The target is a Staphylococcus transcriptional regulator of the SarA/Rot family.

Target sequence: MNHTEKKIISELKKRHNLKLNDILFLHHLKTTDSRRISLHKVKQSIDFSLMEIHKSLTALTENGIIGKERSTEDERKVFITITDEQEEKMTEVLENFKILIKDTIQS

Starting nanobody, numbered sequentially along the chain: QVQLVESGGGSVQPGESLRLSCQASGRNFFIPVMAWYRQAPGKQRELVARINTDDDTEYGDSAWGRFTISRDNTRNTVYLQMTSLNVEDTAVYYCNGRAFILGPGLIIEDYWGRGTQVTVSS

Predicted structure:
């Protein structure tokens, strides 16, 4: 891992308590442009292992950035949920990450 | 923008080994995820190996136990060490990278190399 990557990862952890995979996962959710996203569909579209998906879903939920709920009719069906406030937080995190990359790569 | 360039392909006999390399280059990018895919004639492109952030690795079913993905400590280079090759490993091997690009907003894009041919024949 080069010096630039180590610095970005360290600052991401310090500022947001997130890993790089969590940013990739969050970006994927943002591009879906939906406030209720089937986890089954995410598993089919994101290029992550099941373990990576579980880790990012947990991290983003524990940090309050997204929610999840189970279907009342079939508890095997899980949906990722995003409130207006969480949408604003997602946008803030992604923008701050862009600034972090810019400051680290271009300085 | 990012360029990915593969090298190390060639012709070998069953049971032999090859090491593929892929180097990422460009300006204003960060590339946390790199991977190898392959496509044999008449088949769909399939994942061979991926190396993610924190050096976590994932292998496709065809590569399990025989191939190893790794990254250079100081450069944007990924390797695929292939051992115990058989004729079913004959394919074009593609380097893939997922990069963060500095633009008007945060952009995440996949980049693909042109591929390197691996041929295993008796």
């Amino acid at each position: 891992m080069n010096h630039t990557e180590k610095k970005i990862i360290s600052e991401l952890k310090k500022r947001h308590n997130l890993k790089l995979n969590d940013i990739l996962f969050l970006h994927h959710l943002k591009t879906t442009d939906s406030r209720r996203i089937s986890l089954h569909k995410v598993k089919q579209s994101i290029d992550f292992s099941l373990m990576e998906i579980h880790k990012s879903l947990t991290a983003l939920t524990e940090n309050g950035i997204i929610g999840k709920e189970r279907s009342t009719e079939d508890e095997r069906k899980v949906f990722i949920t995003i409130t207006d406030e969480q949408e604003e937080k997602m946008t803030e995190v992604l923008e701050n990450f862009k600034i972090l990359i810019k400051d680290t790569i271009q300085s | 923008q990012v360029q990915l360039v593969e090298s190390g392909g060639g012709s070998v006999q069953p049971g032999e080994s090859l090491r593929l390399s892929c180097q990422a280059s460009g300006r204003n990018f960060f590339i946390p995820v790199m991977a190898w895919y392959r496509q044999a004639p008449g088949k769909q492109r399939e994942l061979v190996a991926r190396i993610n952030t924190d050096d976590d690795t994932e292998y496709g079913d065809s590569a399990w136990g025989r191939f190893t993905i790794s990254r250079d400590n100081t450069r944007n280079t990924v390797y695929l060490q292939m051992t115990s090759l058989n004729v079913e490993d004959t394919a074009v091997y593609y380097c893939n990278g997922r990069a963060f690009i500095l633009g008007p907003g945060l952009i995440i894009e996949d980049y693909w190399g042109r591929g390197t041919q691996v041929t295993v024949s008796s």

All structures and binding outcomes described here are computed predictions, not measurements.

## Trial 1: Arg50Lys/Asp54Met

Both edits lie in the binder's CDR2, where Arg50 forms a salt bridge with target Asp47 and Asp54 grazes target Lys19. The Arg50Lys/Asp54Met variant is predicted to bind far less avidly than the parent, meaning the best design so far. It has no reliable modelled pose. Lysine may be a poor substitute in the salt bridge, but either edit could be responsible.

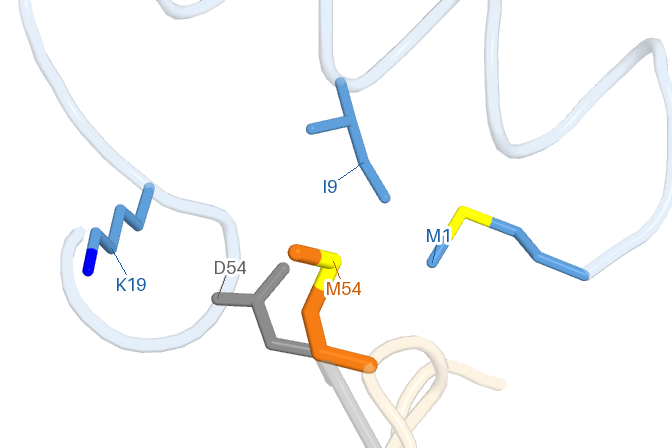
Asp54Met, overlaid on the parent's pose, with the old side chain gray, the new one orange, and target Met1, Ile9 and Lys19 blue. Throughout, dashed lines are the polar contacts of just the one model drawn; the discussion ignores those that don't recur across predictions.

## Trial 2: Gly105Tyr/Leu106Phe

In the binder's CDR3, Gly105 brushes target Lys98 and Leu106 rests against target Phe97. The Gly105Tyr/Leu106Phe variant's predicted engagement with the target fades. Its placement is uncertain, so crowding by two adjacent rings is only a possible explanation.

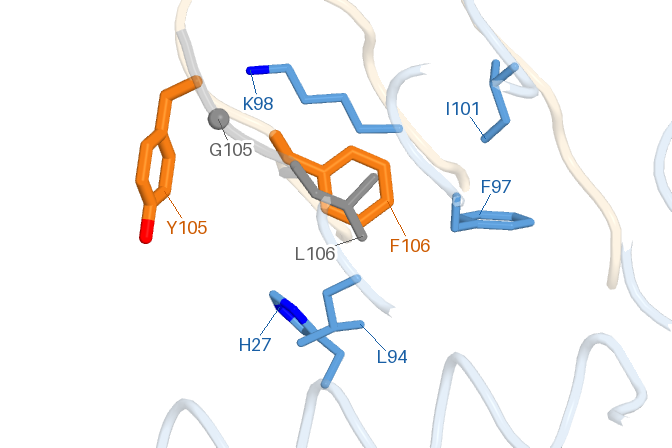
Gly105Tyr/Leu106Phe with target His27, Leu94, Phe97, Lys98 and Ile101.

## Trial 3: Phe100Pro

Binder Phe100, in CDR3, sits among the hydrophobic helical residues Ile23, Leu24, Phe97 and Ile101 of the target. With Phe100Pro, the computed affinity falls. No dependable pose emerges, but proline both removes the aromatic ring and restricts the backbone, and either change could spoil the fit.

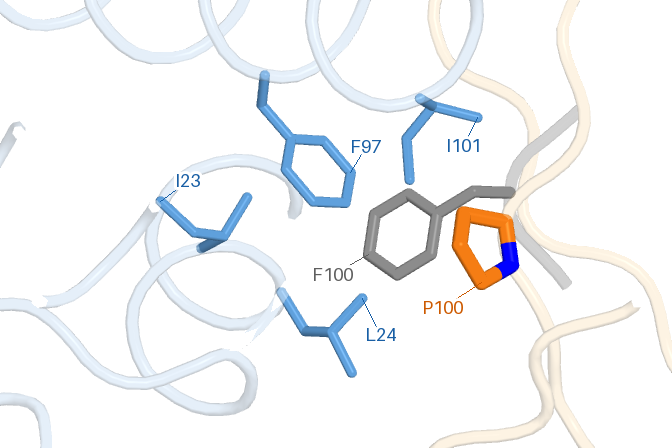
Phe100Pro with target Ile23, Leu24, Phe97 and Ile101.

## Trial 4: Asp54Tyr

This edit replaces binder Asp54, in marginal contact with target Lys19, with an aromatic residue. Asp54Tyr is predicted to be strongly favorable, and the variant becomes the parent.

Tyr54 lies against target Ile9, Lys19 and Leu20 and hydrogen bonds to the Leu20 backbone. Binder Thr53 gains contact with target Glu5 and Ile9, and binder Leu106 gains a backbone hydrogen bond to target His27, while binder Asn52 loses its hydrogen bond to target Glu52. Tyrosine probably suits this site because it can cover nonpolar surface and satisfy a polar backbone group at once.

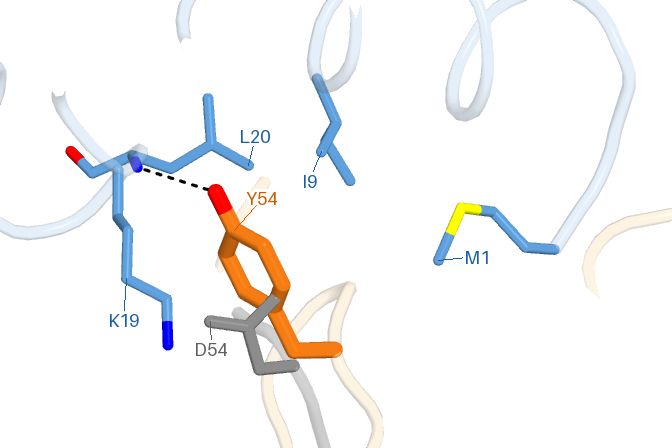
Asp54Tyr with target Met1, Ile9, Lys19 and Leu20.

## Trial 5: Phe30Glu/Phe100Lys

Binder Phe30, in CDR1, contacts target Glu5, Ile8 and Leu20, while binder Phe100 occupies its hydrophobic patch. Phe30Glu/Phe100Lys is expected to give a far poorer binder than the parent. The variant cannot be placed with confidence. Burying charges against largely nonpolar surfaces is probably costly, although the share of each edit is unknown.

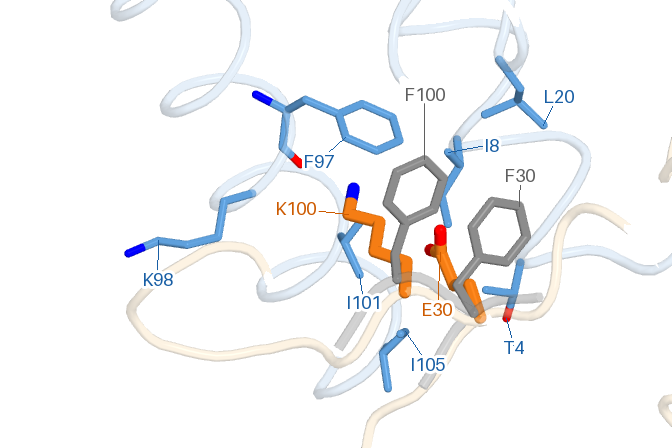
Phe30Glu/Phe100Lys, overlaid on the parent's pose, with target residues including Ile8, Leu20, Phe97 and Ile101.

## Trial 6: Pro32Val

Binder Pro32, in CDR1, rests on target Leu20 and Leu24. The Pro32Val variant is predicted to bind more avidly and becomes the parent, now carrying Tyr54 and Val32. Valine touches the same leucines, so the contacts do not explain the gain. Its branched side chain may fit more closely, or the loop may relax without proline.

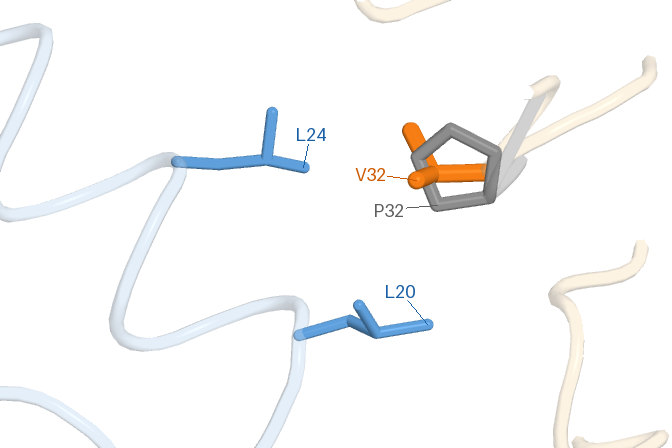
Pro32Val with target Leu20 and Leu24.

## Trial 7: Phe30Tyr/Gly105Gln

In this parent, binder Phe30 contacts target Glu5, Ile8, Leu20 and Ile101, and binder Gly105 skims target Lys98. The Phe30Tyr/Gly105Gln variant's modelled engagement fades sharply.

Tyr30 keeps those partners and adds target Ile105, Gln105 remains peripheral, and binder Thr53 loses target Ile9. These modest shifts hardly account for so large a drop. The added hydroxyl may be poorly accommodated, or the loop may need glycine's flexibility.

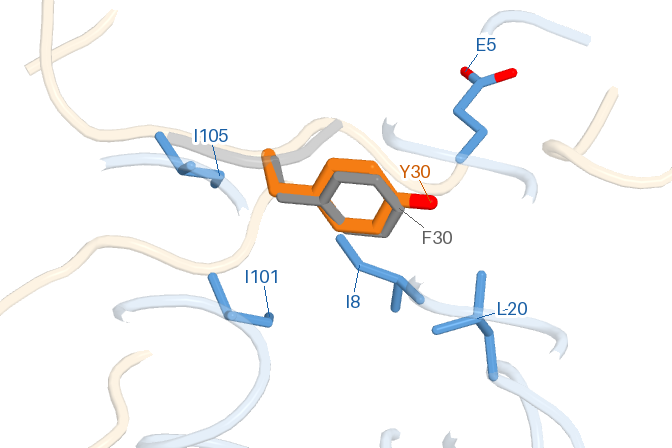
Phe30Tyr with target Glu5, Ile8, Leu20, Ile101 and Ile105.

## Trial 8: Asn28Tyr

Binder Asn28, in CDR1, hydrogen bonds to target Gln106. With Asn28Tyr, the predicted affinity falls. Tyrosine leans on Gln106 without forming that bond, which suggests that a small polar partner serves this glutamine better than added bulk.

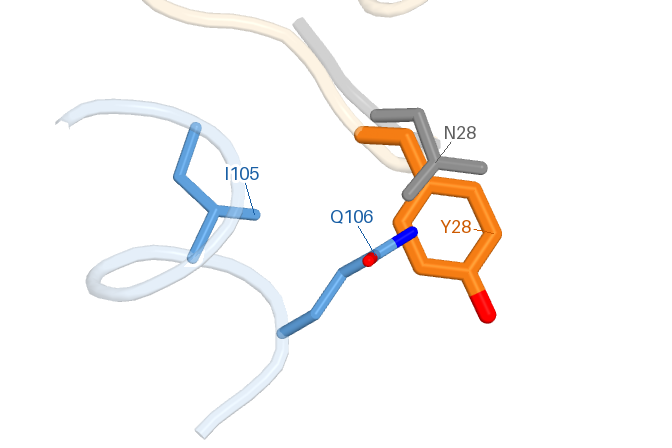
Asn28Tyr with target Ile105 and Gln106.

## Trial 9: Phe100Gly

This edit removes the binder side chain that lies among target Ile23, Leu24, Phe97 and Ile101. Phe100Gly is computed to be strongly unfavorable.

Gly100 makes no lasting contact, and the effects spread. Binder Asn28 trades its bond to target Gln106 for contact with Ile105, and binder Val32 and Thr53 lose target Leu20 and Glu5, respectively, although binder Ile31 gains a backbone hydrogen bond to Glu5. Together with the proline result, this points to the Phe100 ring as an anchor.

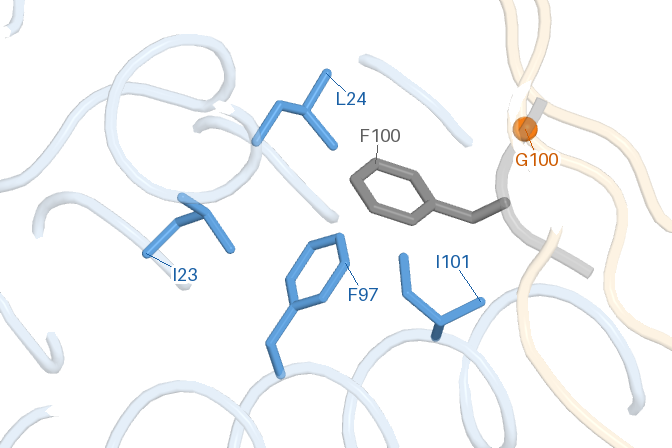
Phe100Gly with target Ile23, Leu24, Phe97 and Ile101.

## Trial 10: Leu102Phe

Binder Leu102, in CDR3, lies along a target helix at Ile101, Lys102 and Gln106. Leu102Phe is expected to give a poorer binder than the parent. The ring keeps target Ile101 and Lys102 but exchanges Gln106 for Ile105. Both side chains are hydrophobic, so the difference is probably one of shape.

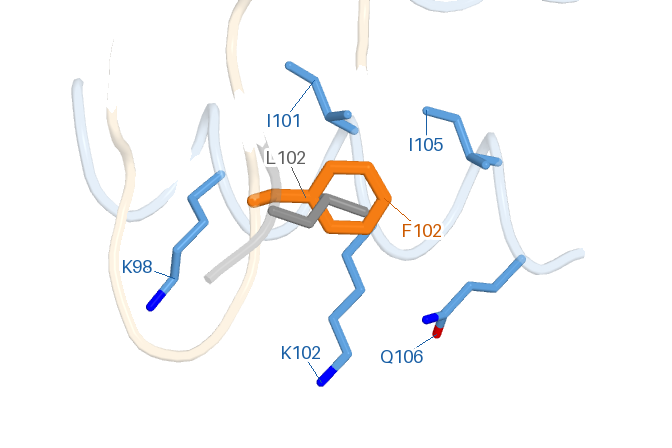
Leu102Phe with target Lys98, Ile101, Lys102, Ile105 and Gln106.

## Trial 11: Arg98Gln

Binder Arg98, in CDR3, presses against target Leu24 and Asp47 and forms a salt bridge with the latter. The Arg98Gln variant is predicted to bind less avidly than the parent. Glutamine loses the bridge and scarcely reaches Leu24, suggesting that arginine's charge and length are both useful.

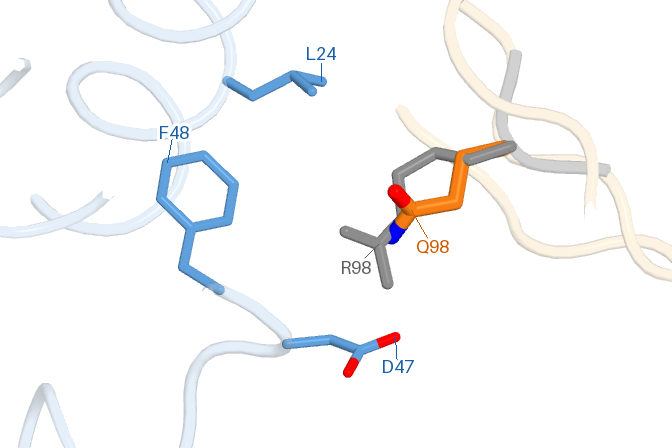
Arg98Gln with target Leu24, Asp47 and Phe48.

## Trial 12: Glu58Leu/Arg98Tyr

Binder Glu58, in CDR2, lies near the similarly charged target Glu52, while binder Arg98 pairs with target Asp47. The Glu58Leu/Arg98Tyr variant's predicted engagement fades greatly. Leu58 contacts target Ser49, but Tyr98 finds no stable partner. Losing the salt bridge plausibly outweighs any relief of repulsion, though the effect of Glu58Leu alone is unknown.

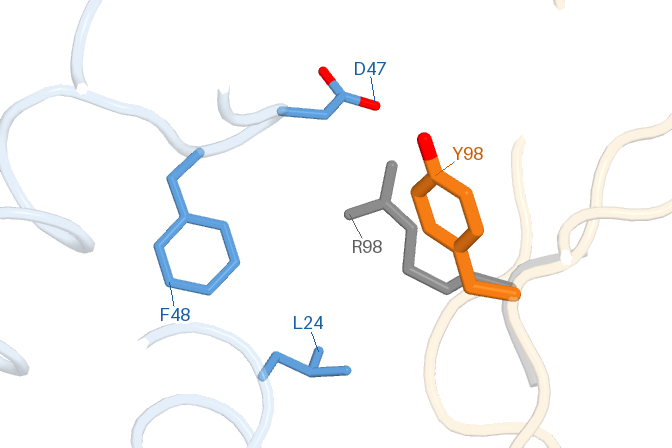
Arg98Tyr with target Leu24, Asp47 and Phe48.

## Trial 13: Pro104Tyr

Binder Pro104, in CDR3, hydrogen bonds through its backbone to target Lys98. With Pro104Tyr, the computed affinity stays about where it was, and the parent is kept. Tyr104 only grazes Lys98, and binder Leu102 and Leu106 lose their packing against target Gln106 and His27, respectively. These interactions may be minor, or their loss may be offset in ways the contacts do not show.

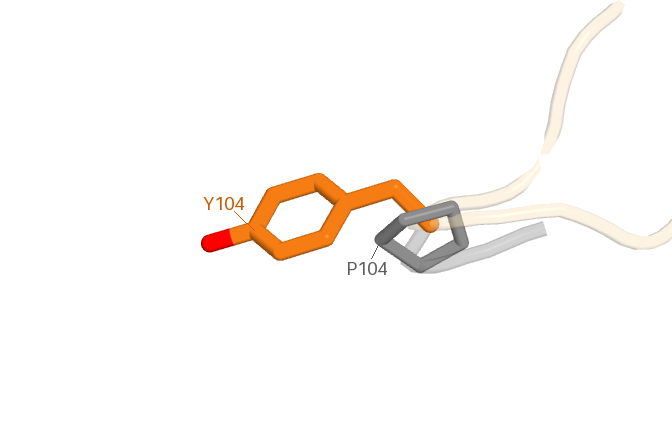
Pro104Tyr, with no target residue near enough to be drawn.

## Trial 14: Thr53Tyr/Arg98His

Binder Thr53, in CDR2, touches target Glu5, Ile9 and Leu20, while binder Arg98 spans target Leu24 and Asp47. Thr53Tyr/Arg98His is predicted to be strongly unfavorable.

Tyr53 keeps the same neighbors, and His98 contacts Asp47 with a hydrogen bond in place of the salt bridge. Binder Asn52, Asp56 and Glu58 gain interactions with target Glu52, Lys55 and Ser49, respectively, but binder Asn28, Phe30 and Tyr54 lose theirs with target Gln106, Ile101 and Leu20. Bulk at position 53 may shift the binder, and the lost charge may compound the harm.

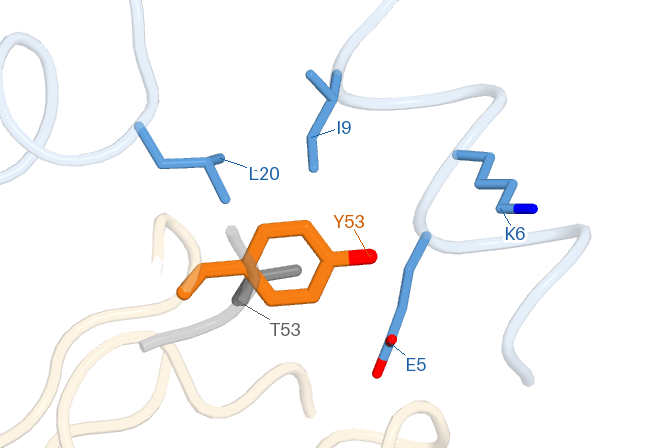
Thr53Tyr with target Glu5, Lys6, Ile9 and Leu20.

## Trial 15: Leu106Val

Binder Leu106 nestles against target His27, Phe97 and Lys98, with a backbone hydrogen bond to His27. Leu106Val is expected to give a poorer binder than the parent. Valine retains only Lys98, and binder Pro104 loses its backbone bond to that residue. The shorter side chain apparently cannot span the site.

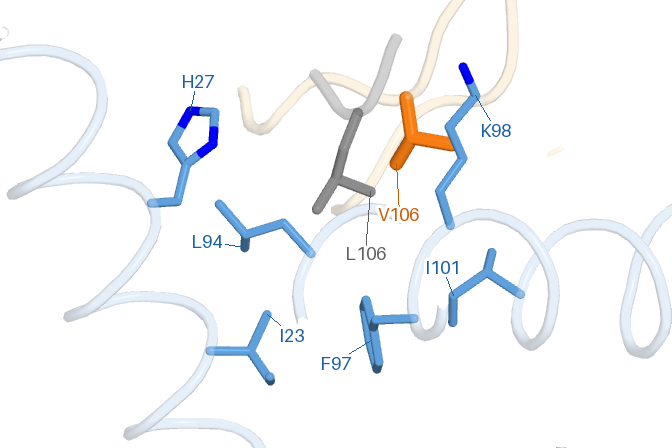
Leu106Val with target residues including His27, Phe97 and Lys98.

## Trial 16: Leu106Phe/Ile108Val

These CDR3 edits enlarge binder Leu106, beside target His27, Phe97 and Lys98, and trim binder Ile108, which contacts target Leu24 and His27. The Leu106Phe/Ile108Val variant is predicted to bind about as well as the parent, which is retained. Both positions keep their partners, although binder Leu102 loses target Gln106 and binder Pro104 loses its bond to target Lys98. From this trial alone, the edits could be neutral or could cancel.

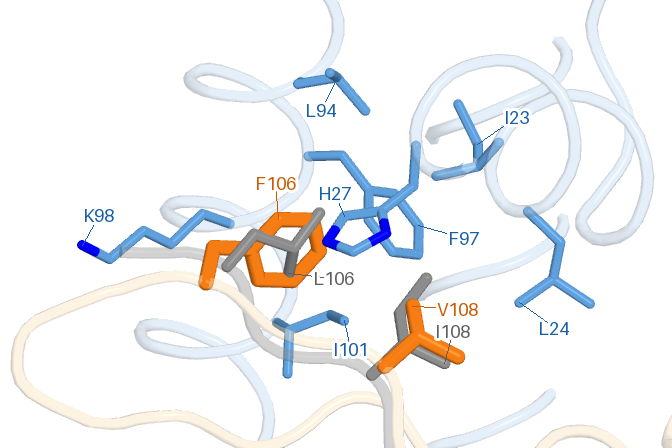
Leu106Phe/Ile108Val with target residues including Leu24, His27, Phe97 and Lys98.

## Trial 17: Phe29Leu

Binder Phe29, in CDR1, makes only glancing contact with target Ile105. The Phe29Leu variant's modelled engagement remains steady, and the parent is unchanged. Leucine is just as peripheral, so the ring probably adds little to the interface.

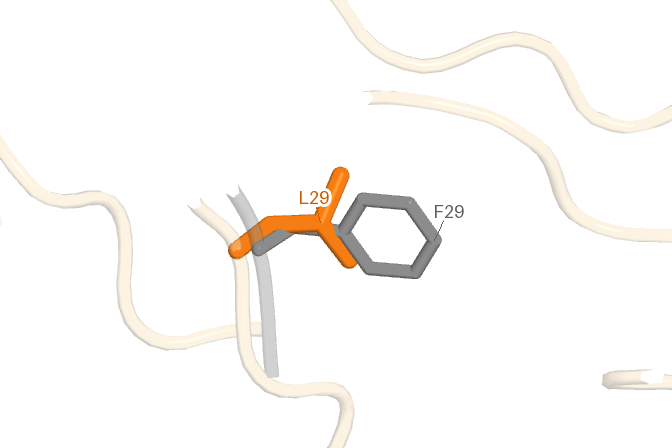
Phe29Leu, with no target residue close enough to appear.

## Trial 18: Leu106Phe

Binder Leu106, against target His27, Phe97 and Lys98, now becomes phenylalanine with no accompanying edit. With Leu106Phe, the predicted affinity falls. The ring additionally reaches target Leu94, but the backbone hydrogen bond to His27 is lost. That bond survives in trial 16, which suggests that the smaller binder Val108 makes room for the ring.

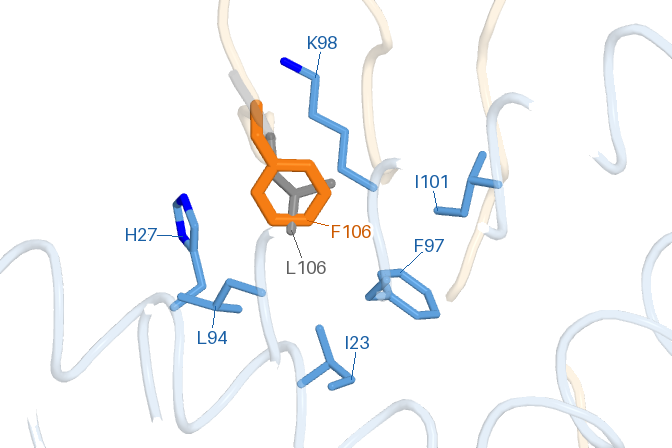
Leu106Phe with target residues including His27, Leu94, Phe97 and Lys98.

## Trial 19: Thr53Ser/Ile108Val

Binder Thr53 contacts target Glu5, Ile9 and Leu20, and binder Ile108 contacts target Leu24 and His27. Each edit removes one carbon. Thr53Ser/Ile108Val is predicted to be favorable, and both edits are carried forward.

Ser53 gives up Ile9 and Leu20 but stays against Glu5 and now hydrogen bonds to it, while Val108 keeps its partners. The new bond is a plausible source of the gain, but neither edit is tested alone.

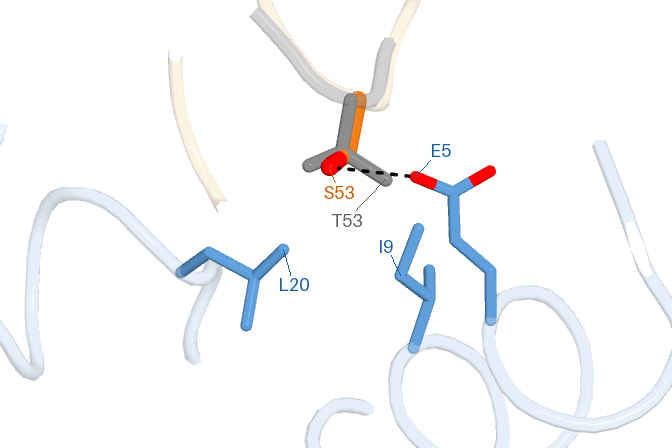
Thr53Ser with target Glu5, Ile9 and Leu20.

## The final design

The best design carries Pro32Val/Thr53Ser/Asp54Tyr/Ile108Val. It has a confidently modelled interface and is predicted to bind far better than the starting nanobody.

Final sequence: QVQLVESGGGSVQPGESLRLSCQASGRNFFIVVMAWYRQAPGKQRELVARINSYDDTEYGDSAWGRFTISRDNTRNTVYLQMTSLNVEDTAVYYCNGRAFILGPGLIVEDYWGRGTQVTVSS

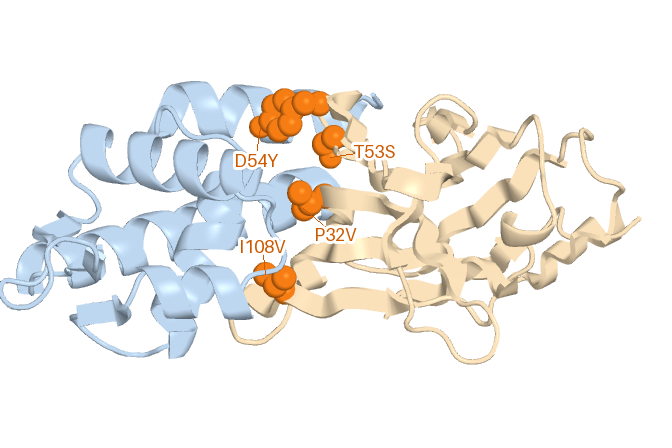
The final complex, with the target pale blue, the binder pale orange and the side chains that differ from the start as orange spheres.

## What the target wants from a binder

The predictions favor closely fitted hydrophobic side chains against the target's helices. Binder Phe100 appears to anchor the patch formed by target Ile23, Leu24, Phe97 and Ile101, with binder Phe30 and Val32 covering the surface around target Leu20. The largest predicted gain comes from binder Tyr54, which combines packing with a hydrogen bond to the target backbone. Leucine is favored at binder positions 102 and 106, and valine is accommodated at 108.

The favored polar side chains each have a specific partner. Binder Arg98 and Arg50 pair with Asp47 in a target loop, the evidence being firmer for Arg98. Binder Asn28 hydrogen bonds to target Gln106, and target Glu5 receives both a hydrogen bond from binder Ser53 and a salt bridge from binder framework residue Arg71.

The predictions argue against removing the ring at binder position 100, charging positions 30 and 100 together, giving up the arginine at 98 or shortening the leucine at 106. They also disfavor tyrosine at 28 and phenylalanine at 102 or, on its own, at 106. Binder positions 29 and 104 tolerate the edits tried but show no predicted gain.